How do you get a small protein to hold on to the side of a helix, where alanine, valine, leucine and methionine alternate with charged side chains? The binder has to cover the nonpolar patches without stranding the charges beside them. That is the problem posed by our target, a GAF domain-containing protein from Alphaproteobacteria.

Here is the target sequence: MLKSLFRERRRTSAVHALNILDSSPEPGFDRFVERAATSFDAPIALLSLIHGNQQWFKATRGIEIVCNPRHRSFCTFALDNPDVLEICDPCSDPRVAELPAVNAAPFVHYYIGVPLRVAGGIDVGALCVFDTRRRSPASADQKAYLMALARQASVALESRADLLRMEGAA

And here is our starting point, a 69-residue minibinder: GVIMDLFFQSADGKIIYNFHFEELEDGVSMTIEVEKAEPLTGREREKLRRLAQILLRRFYQFIAEVNAQ

Here is the predicted structure of the unmutated complex.
């Protein structure tokens, strides 16, 4: 309990330092979800931040959504994971089988997500791909590409915050 | 080689920065494209220089991470 409270406090502080919540859509982040969806030939990709009990979306492809309760997110299970989270059959996975996205539109039948990891090894969110059709496990090349995209997105998050601080300090 | 492409906007949206980083056999390549209606001021050029230095450091870290997987 105390260990998880410290982890959530660190995550909240890290997300706050990014100065990104409730910001307008930006092409620089939209590119990541477009590339993720294209590389998987999938209808949906999302770039999200986890802040307290909310999942907030900096970029979306294939679905219009701004925020989601954290307890309804797949991405909460990718946090603090050393690797990708892949769920090839959500209906059979007790973590997600009862989520609204599985049992109503968009009827998710595949998920893969990579944590967005920033300084101090802190996962602030995830870059993820969804499909409405079941899939076999992604190839090693697809996973490596998504991991590289997620790392680039993490660099983009930190560097955006740096740029804003430089502008504010002027 | 490893590639990193990043796109940024200034807070007012009037300046767009595009960074392309590529790992070469004998080093790294950094290409910067800046979009603005007027020439950059000296202060804006200094901010760009600082951002470029930060991103170059992060690109070396990115290369190390990709090669370690």
């Amino acid at each position: 309990m105390l260990k998880s409270l410290f982890r959530e406090r660190r995550r909240t502080s890290a997300v706050h330092a990014l100065n990104i919540l409730d910001s307008s859509p930006e092409p620089g982040f939209d590119r990541f979800v477009e590339r993720a969806a294209t590389s998987f030939d999938a209808p949906i990709a999302l770039l999200s931040l986890i802040h307290g009990n909310q999942q907030w979306f900096k970029a979306t492809r294939g679905i219009e959504i701004v925020c989601n309760p954290r307890h309804r997110s797949f991405c909460t299970f990718a946090l603090d994971n050393p690797d990708v989270l892949e769920i090839c059959d959500p209906c059979s996975d007790p973590r997600v089988a009862e989520l609204p996205a599985v049992n109503a539109a968009p009827f998710v039948h595949y998920y893969i997500g990579v944590p967005l990891r920033v300084a101090g090894g802190i996962d602030v969110g995830a870059l993820c791909v969804f499909d409405t059709r079941r899939r076999s496990p992604a190839s090693a090349d697809q996973k490596a590409y998504l991991m590289a995209l997620a790392r680039q997105a993490s660099v983009a998050l930190e560097s955006r915050a740096d740029l804003l601080r430089m502008e504010g300090a002027a | 080689g490893v590639i990193m492409d990043l796109f940024f906007q200034s807070a007012d949206g009037k300046i767009i920065y595009n960074f392309h980083f590529e790992e070469l056999e004998d080093g790294v390549s950094m290409t910067i494209e800046v979009e603005k209606a007027e020439p950059l001021t000296g202060r804006e050029r200094e901010k760009l220089r600082r951002l470029a230095q930060i991103l170059l450091r992060r690109f070396y870290q990115f290369i190390a991470e990709v090669n370690a997987q």

Every structure and binding change here is a computational prediction, not an observation. We compare each variant with the incumbent, the best design so far, and carry a substitution forward only if it improves on that design.

## L6S

We begin on the binder's first strand, where L6 rests against target Q152 and A156. The predicted binding outcome for L6S, relative to the starting design, is a large loss. The model cannot place the variant reliably. Serine is small and polar, and probably leaves empty a space that leucine fills.

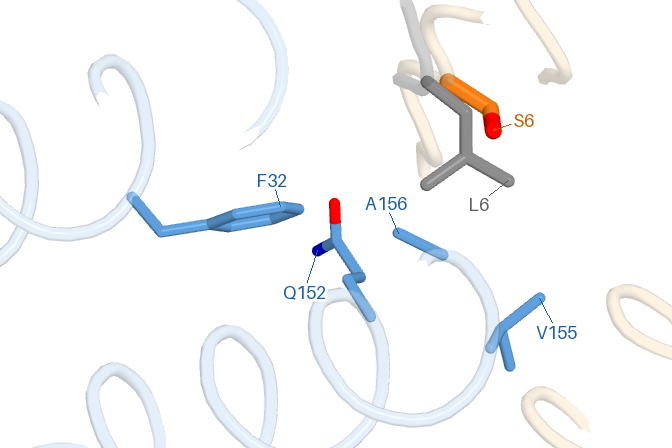
L6S laid onto the incumbent's pose, with the old side chain gray, the new one orange, and target F32, Q152, V155 and A156 blue. Throughout, dashed lines are the polar contacts of just the one model drawn; only those that persist from model to model count as bonds in the text.

## F7E

Next door, binder F7 lies against target P27, G28 and R31. Given F7E, predicted binding rises. The glutamate keeps the G28 contact and forms a salt bridge with R31, which suggests that pairing with this arginine is worth more than covering it with a ring. F7E joins the incumbent.

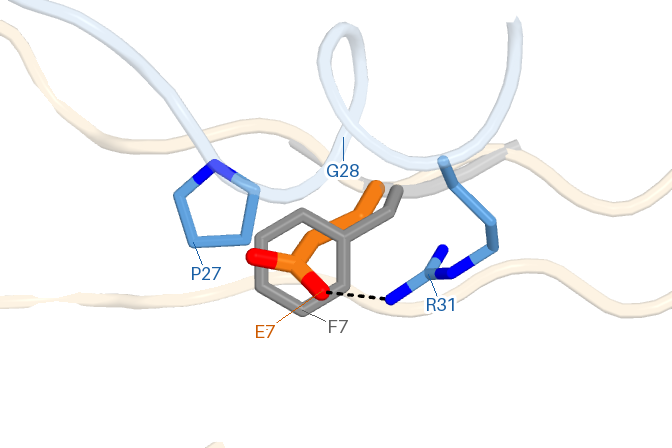
F7E beside target P27, G28 and R31.

## R58L

On the binder's helix, R58 touches target V155 and E158, hydrogen-bonds to S159 and makes a salt bridge with D162. All told, the R58L variant is expected to bind far more weakly. No dependable arrangement of the complex emerges, plausibly because leucine can supply neither the hydrogen bond nor the charge.

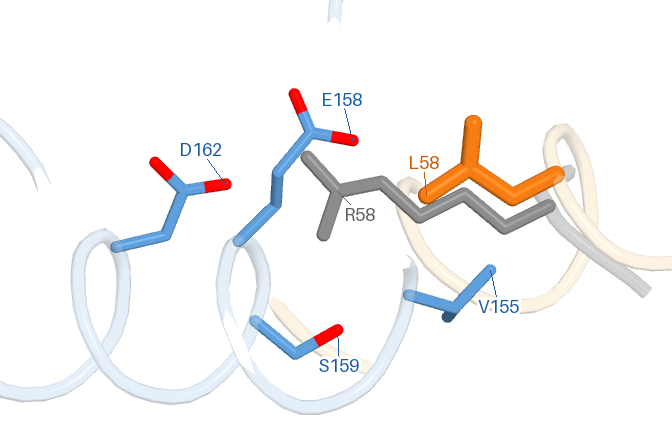
R58L with target V155, E158, S159 and D162.

## L6V

Back to binder L6, which in the current incumbent contacts target A156. For the L6V variant, modelled binding deteriorates sharply, and the docking becomes uncertain. Valine is nonpolar but, like serine, shorter than leucine, so this position seems to need leucine's reach and shape.

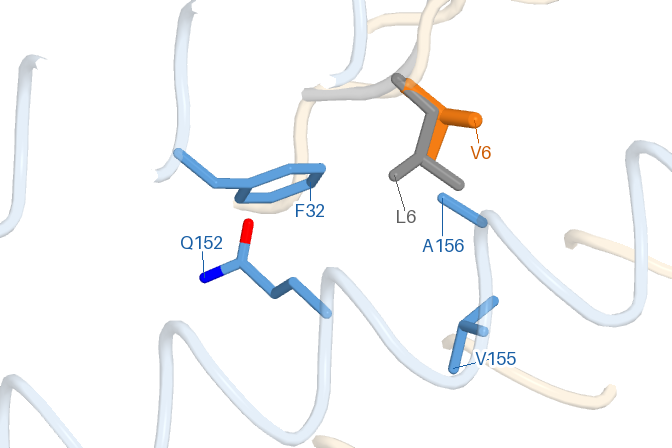
L6V laid onto the incumbent's pose, near target F32, Q152, V155 and A156.

## Y17I

On the binder's second strand, Y17 leans on target L163. Against the incumbent, the computed outcome for Y17I is a large loss. The model finds no convincing complex. The shorter, branched isoleucine may be unable to span the distance that the ring covers.

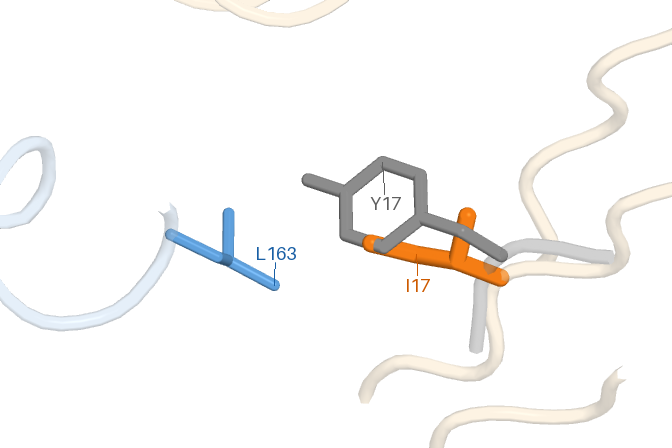
Y17I laid onto the incumbent's pose, next to target L163.

## F62Q

Late in the binder's helix, F62 sits against target A148, R151 and Q152. With F62Q, predicted binding drops steeply. We have no trustworthy structure to inspect, but a polar amide may be costly in a spot partly shielded from water.

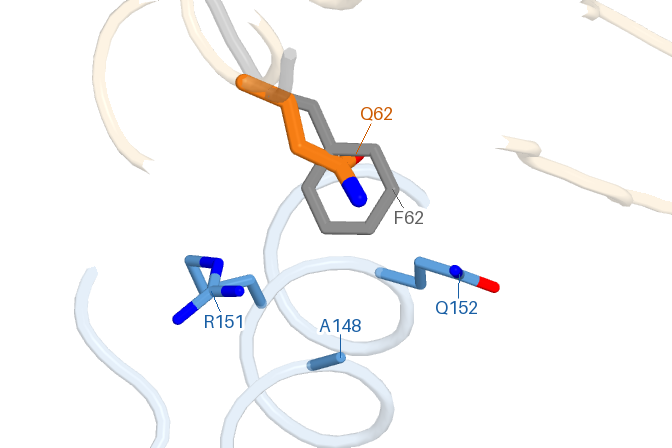
F62Q facing target A148, R151 and Q152.

## L51I

Now we swap one isomer for another at binder L51, a helix residue touching target L163. All told, L51I is predicted to bind more weakly. The isoleucine contacts target M166 instead, and binder I54 loses its contact with target D162. Branching closer to the backbone appears to disturb the fit between the helices.

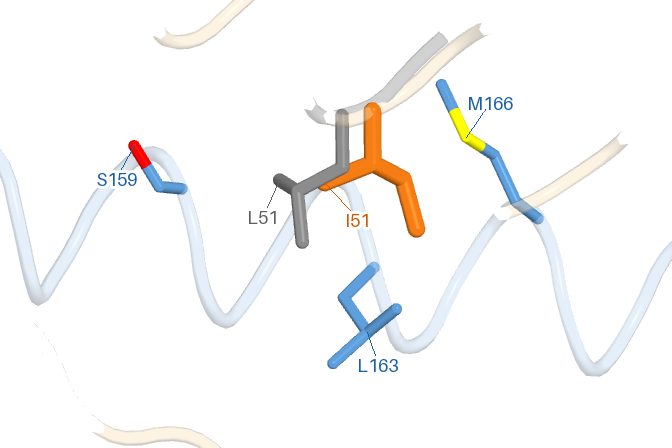
L51I among target S159, L163 and M166.

## I3T

Early in the first strand, binder I3 only grazes target Q152. For the I3T variant, modelled binding persists essentially unchanged. Threonine brushes Q152 just as lightly, so this side chain probably contributes little to the interface. The incumbent keeps its isoleucine.

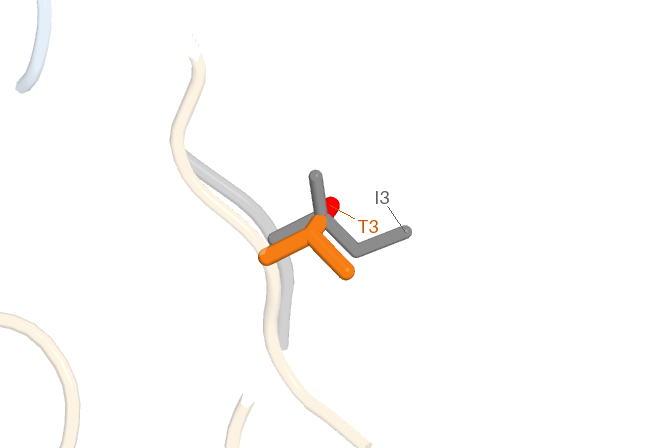
I3T, with no target residue close enough to draw.

## F8I

Farther along that strand, binder F8 covers target A156, S159 and R160. The predicted outcome for F8I, with the incumbent as our reference, is a heavy loss. The binder's placement becomes doubtful. A broad, flat ring can lie across this stretch of helix in a way that isoleucine presumably cannot.

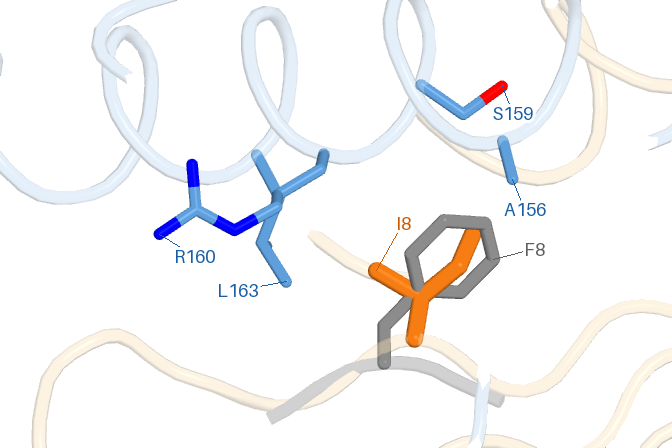
F8I with target A156, S159, R160 and L163.

## L55Y

In the middle of the binder's helix, L55 meets target S159. Given L55Y, computed binding falls a long way, and no reliable binding mode is found. Tyrosine is larger and carries a hydroxyl, and there may be no room for it between the helices.

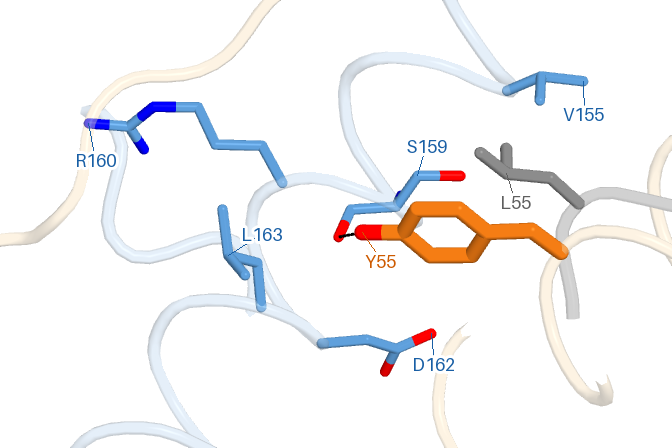
L55Y opposite target V155, S159, R160, D162 and L163.

## F8D

We return to binder F8 and its partners, target A156, S159 and R160, this time with an acid. All told, F8D is expected to bind far more weakly. The model cannot settle on a complex. Any attraction to R160 apparently fails to replace the ring, which both substitutions at this position remove.

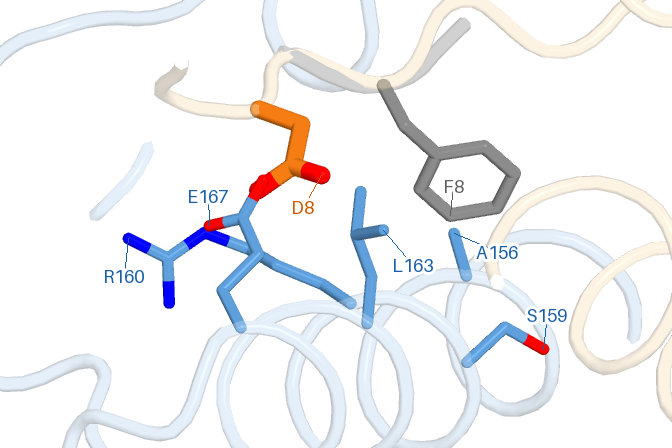
F8D laid onto the incumbent's pose, near target A156, S159, R160, L163 and E167.

## F62V

Here is binder F62 again, against target A148, R151 and Q152. For the F62V variant, predicted binding improves. Valine retains only the R151 contact, but binder I3 and D5 gain backbone hydrogen bonds to target Q152, and binder L6 now touches Q152 as well. Perhaps the smaller side chain lets the strand settle closer while, unlike glutamine, keeping this spot nonpolar. We carry F62V forward with F7E.

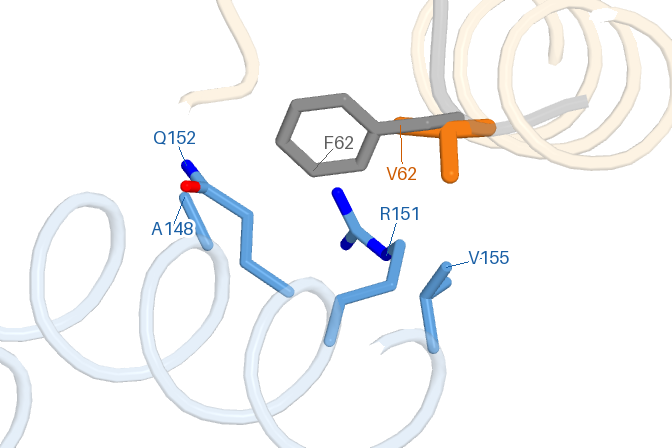
F62V with target A148, R151, Q152 and V155.

## Q9L

Binder Q9, on the first strand, makes only glancing contact with target E26 and L163. Set against the incumbent, the modelled outcome for Q9L is a large loss. Leucine skims the same residues, so the contacts do not explain this result.

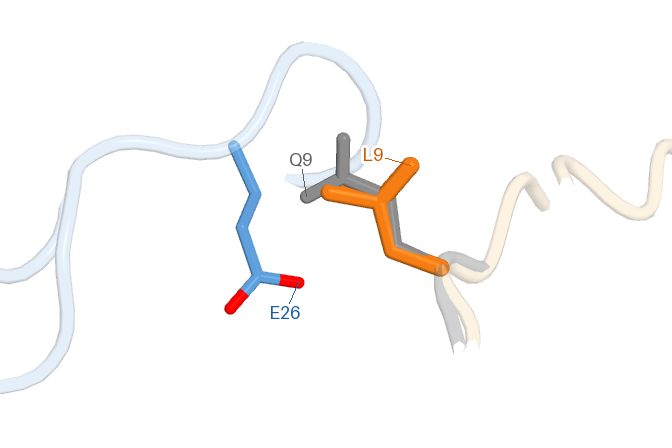
Q9L near target E26.

## D5Y

On the same strand, binder D5 makes a backbone hydrogen bond to target Q152. With D5Y, predicted binding drops sharply, and the complex is no longer well defined. Tyrosine has the same backbone, so the likelier cause is added bulk, or the loss of negative charge near target R31 and R35.

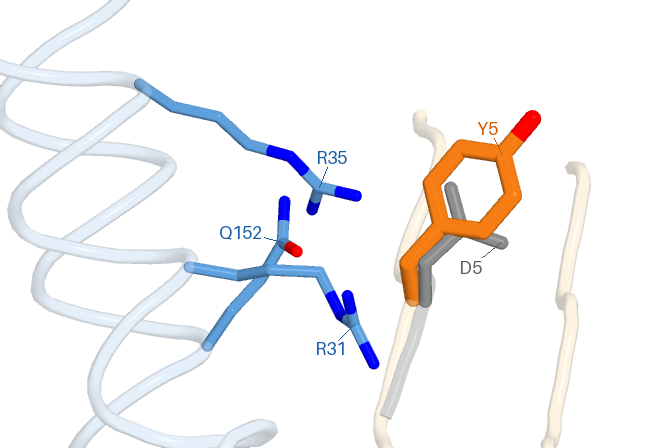
D5Y with target R31, R35 and Q152.

## E65K

Near the end of the binder's helix, E65 forms a salt bridge with target R151. All told, E65K binds more weakly in the prediction. The lysine finds no lasting partner, and binder V62 also loses touch with R151. Repulsion between the positive charges is the natural reading.

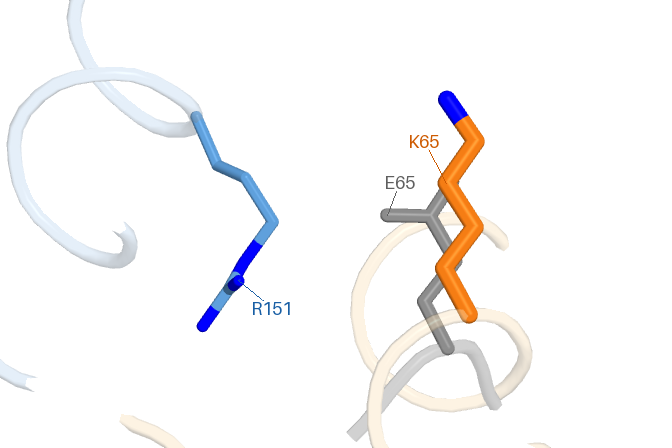
E65K beside target R151.

## K47I

Toward the other end of that helix, binder K47 lies along target M166 and E167. For the K47I variant, computed binding improves greatly. Isoleucine keeps both contacts, while binder R43 gains hydrogen bonds to the backbone of target M166, E167 and A169. A compact nonpolar side chain probably suits the methionine, and may help R43 reach the exposed carbonyls where the target helix ends. K47I enters the incumbent.

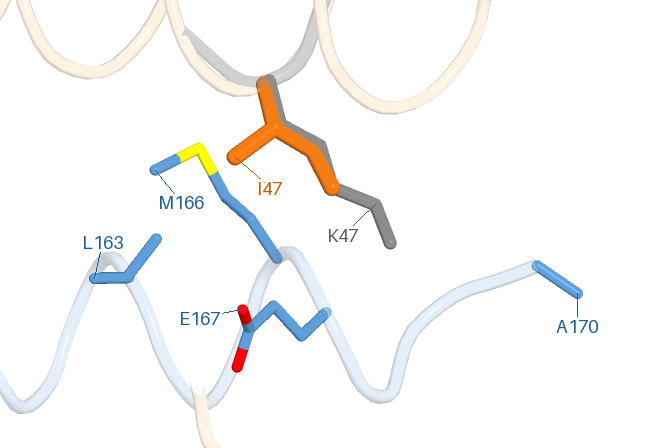
K47I with target L163, M166, E167 and A170.

## S10K

In the loop after the first strand, binder S10 lightly brushes target E167. The predicted outcome for S10K, compared with the incumbent, is a severe loss. The model offers no credible docking. Despite the nearby acid, the loop may need a small residue to keep its shape or fit.

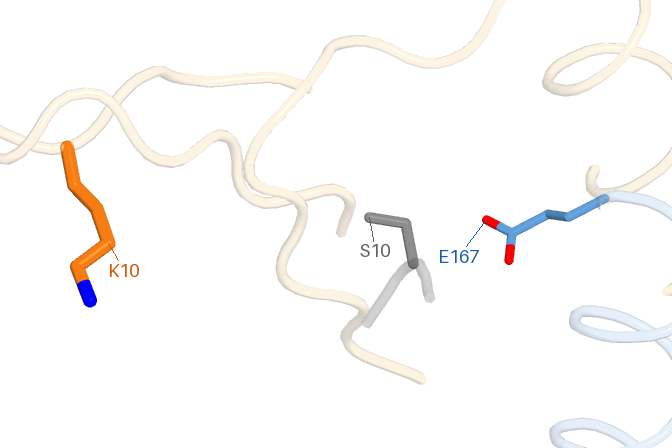
S10K laid onto the incumbent's pose, near target E167.

## Q53E

Binder Q53 sits on the helix without any persistent target contact. Given Q53E, predicted binding rises. The glutamate has no steady partner on the target either, yet elsewhere binder D5 gains salt bridges with target R31 and R35. A more negative binder might suit this arginine-rich site, but local contacts do not explain the gain. We keep Q53E.

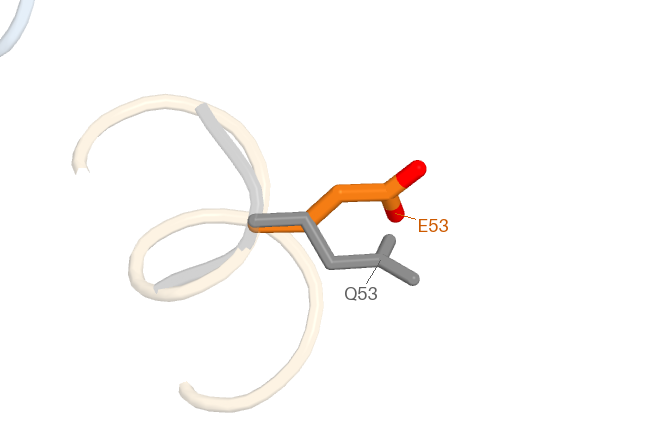
Q53E, with no target residue near enough to show.

## What this target wants

The best design overall combines F7E, K47I, Q53E and F62V. It is predicted to bind far better than the starting design, and its interface is modelled with confidence.

Here is its sequence: GVIMDLEFQSADGKIIYNFHFEELEDGVSMTIEVEKAEPLTGREREILRRLAEILLRRFYQVIAEVNAQ

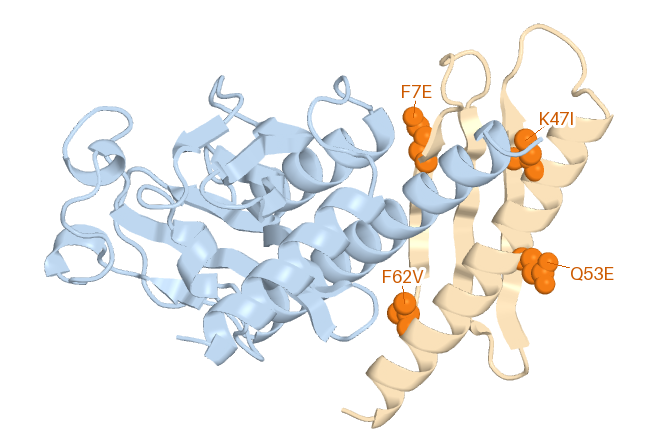
The whole final complex, with the target pale blue, the binder pale orange, and the side chains that differ from the start as orange spheres.

So what do the predictions favor? First, closely fitted side chains along the target helix from Q152 to L163: leucine at binder positions 6, 51 and 55, and aromatic rings at 8 and 17. At either end they favor compact nonpolar residues, with binder V62 against target R151 and binder I47 against target M166.

Second, they favor matched charges. Binder R58 pairs with target D162, while binder D5, E7 and E65 answer the target's arginines, R31, R35 and R151. Binder R43 hydrogen-bonds to the end of the target helix, though no variant tests it directly, and glutamate is preferred at binder position 53 for reasons that remain unclear.

The predictions argue against removing or reversing those paired charges, shortening L6, trading away the rings at 8 and 17, enlarging S10 or L55, and putting glutamine at 62 or leucine at 9. Even swaps between nonpolar residues can be costly here, so choose each side chain for its shape as well as its chemistry.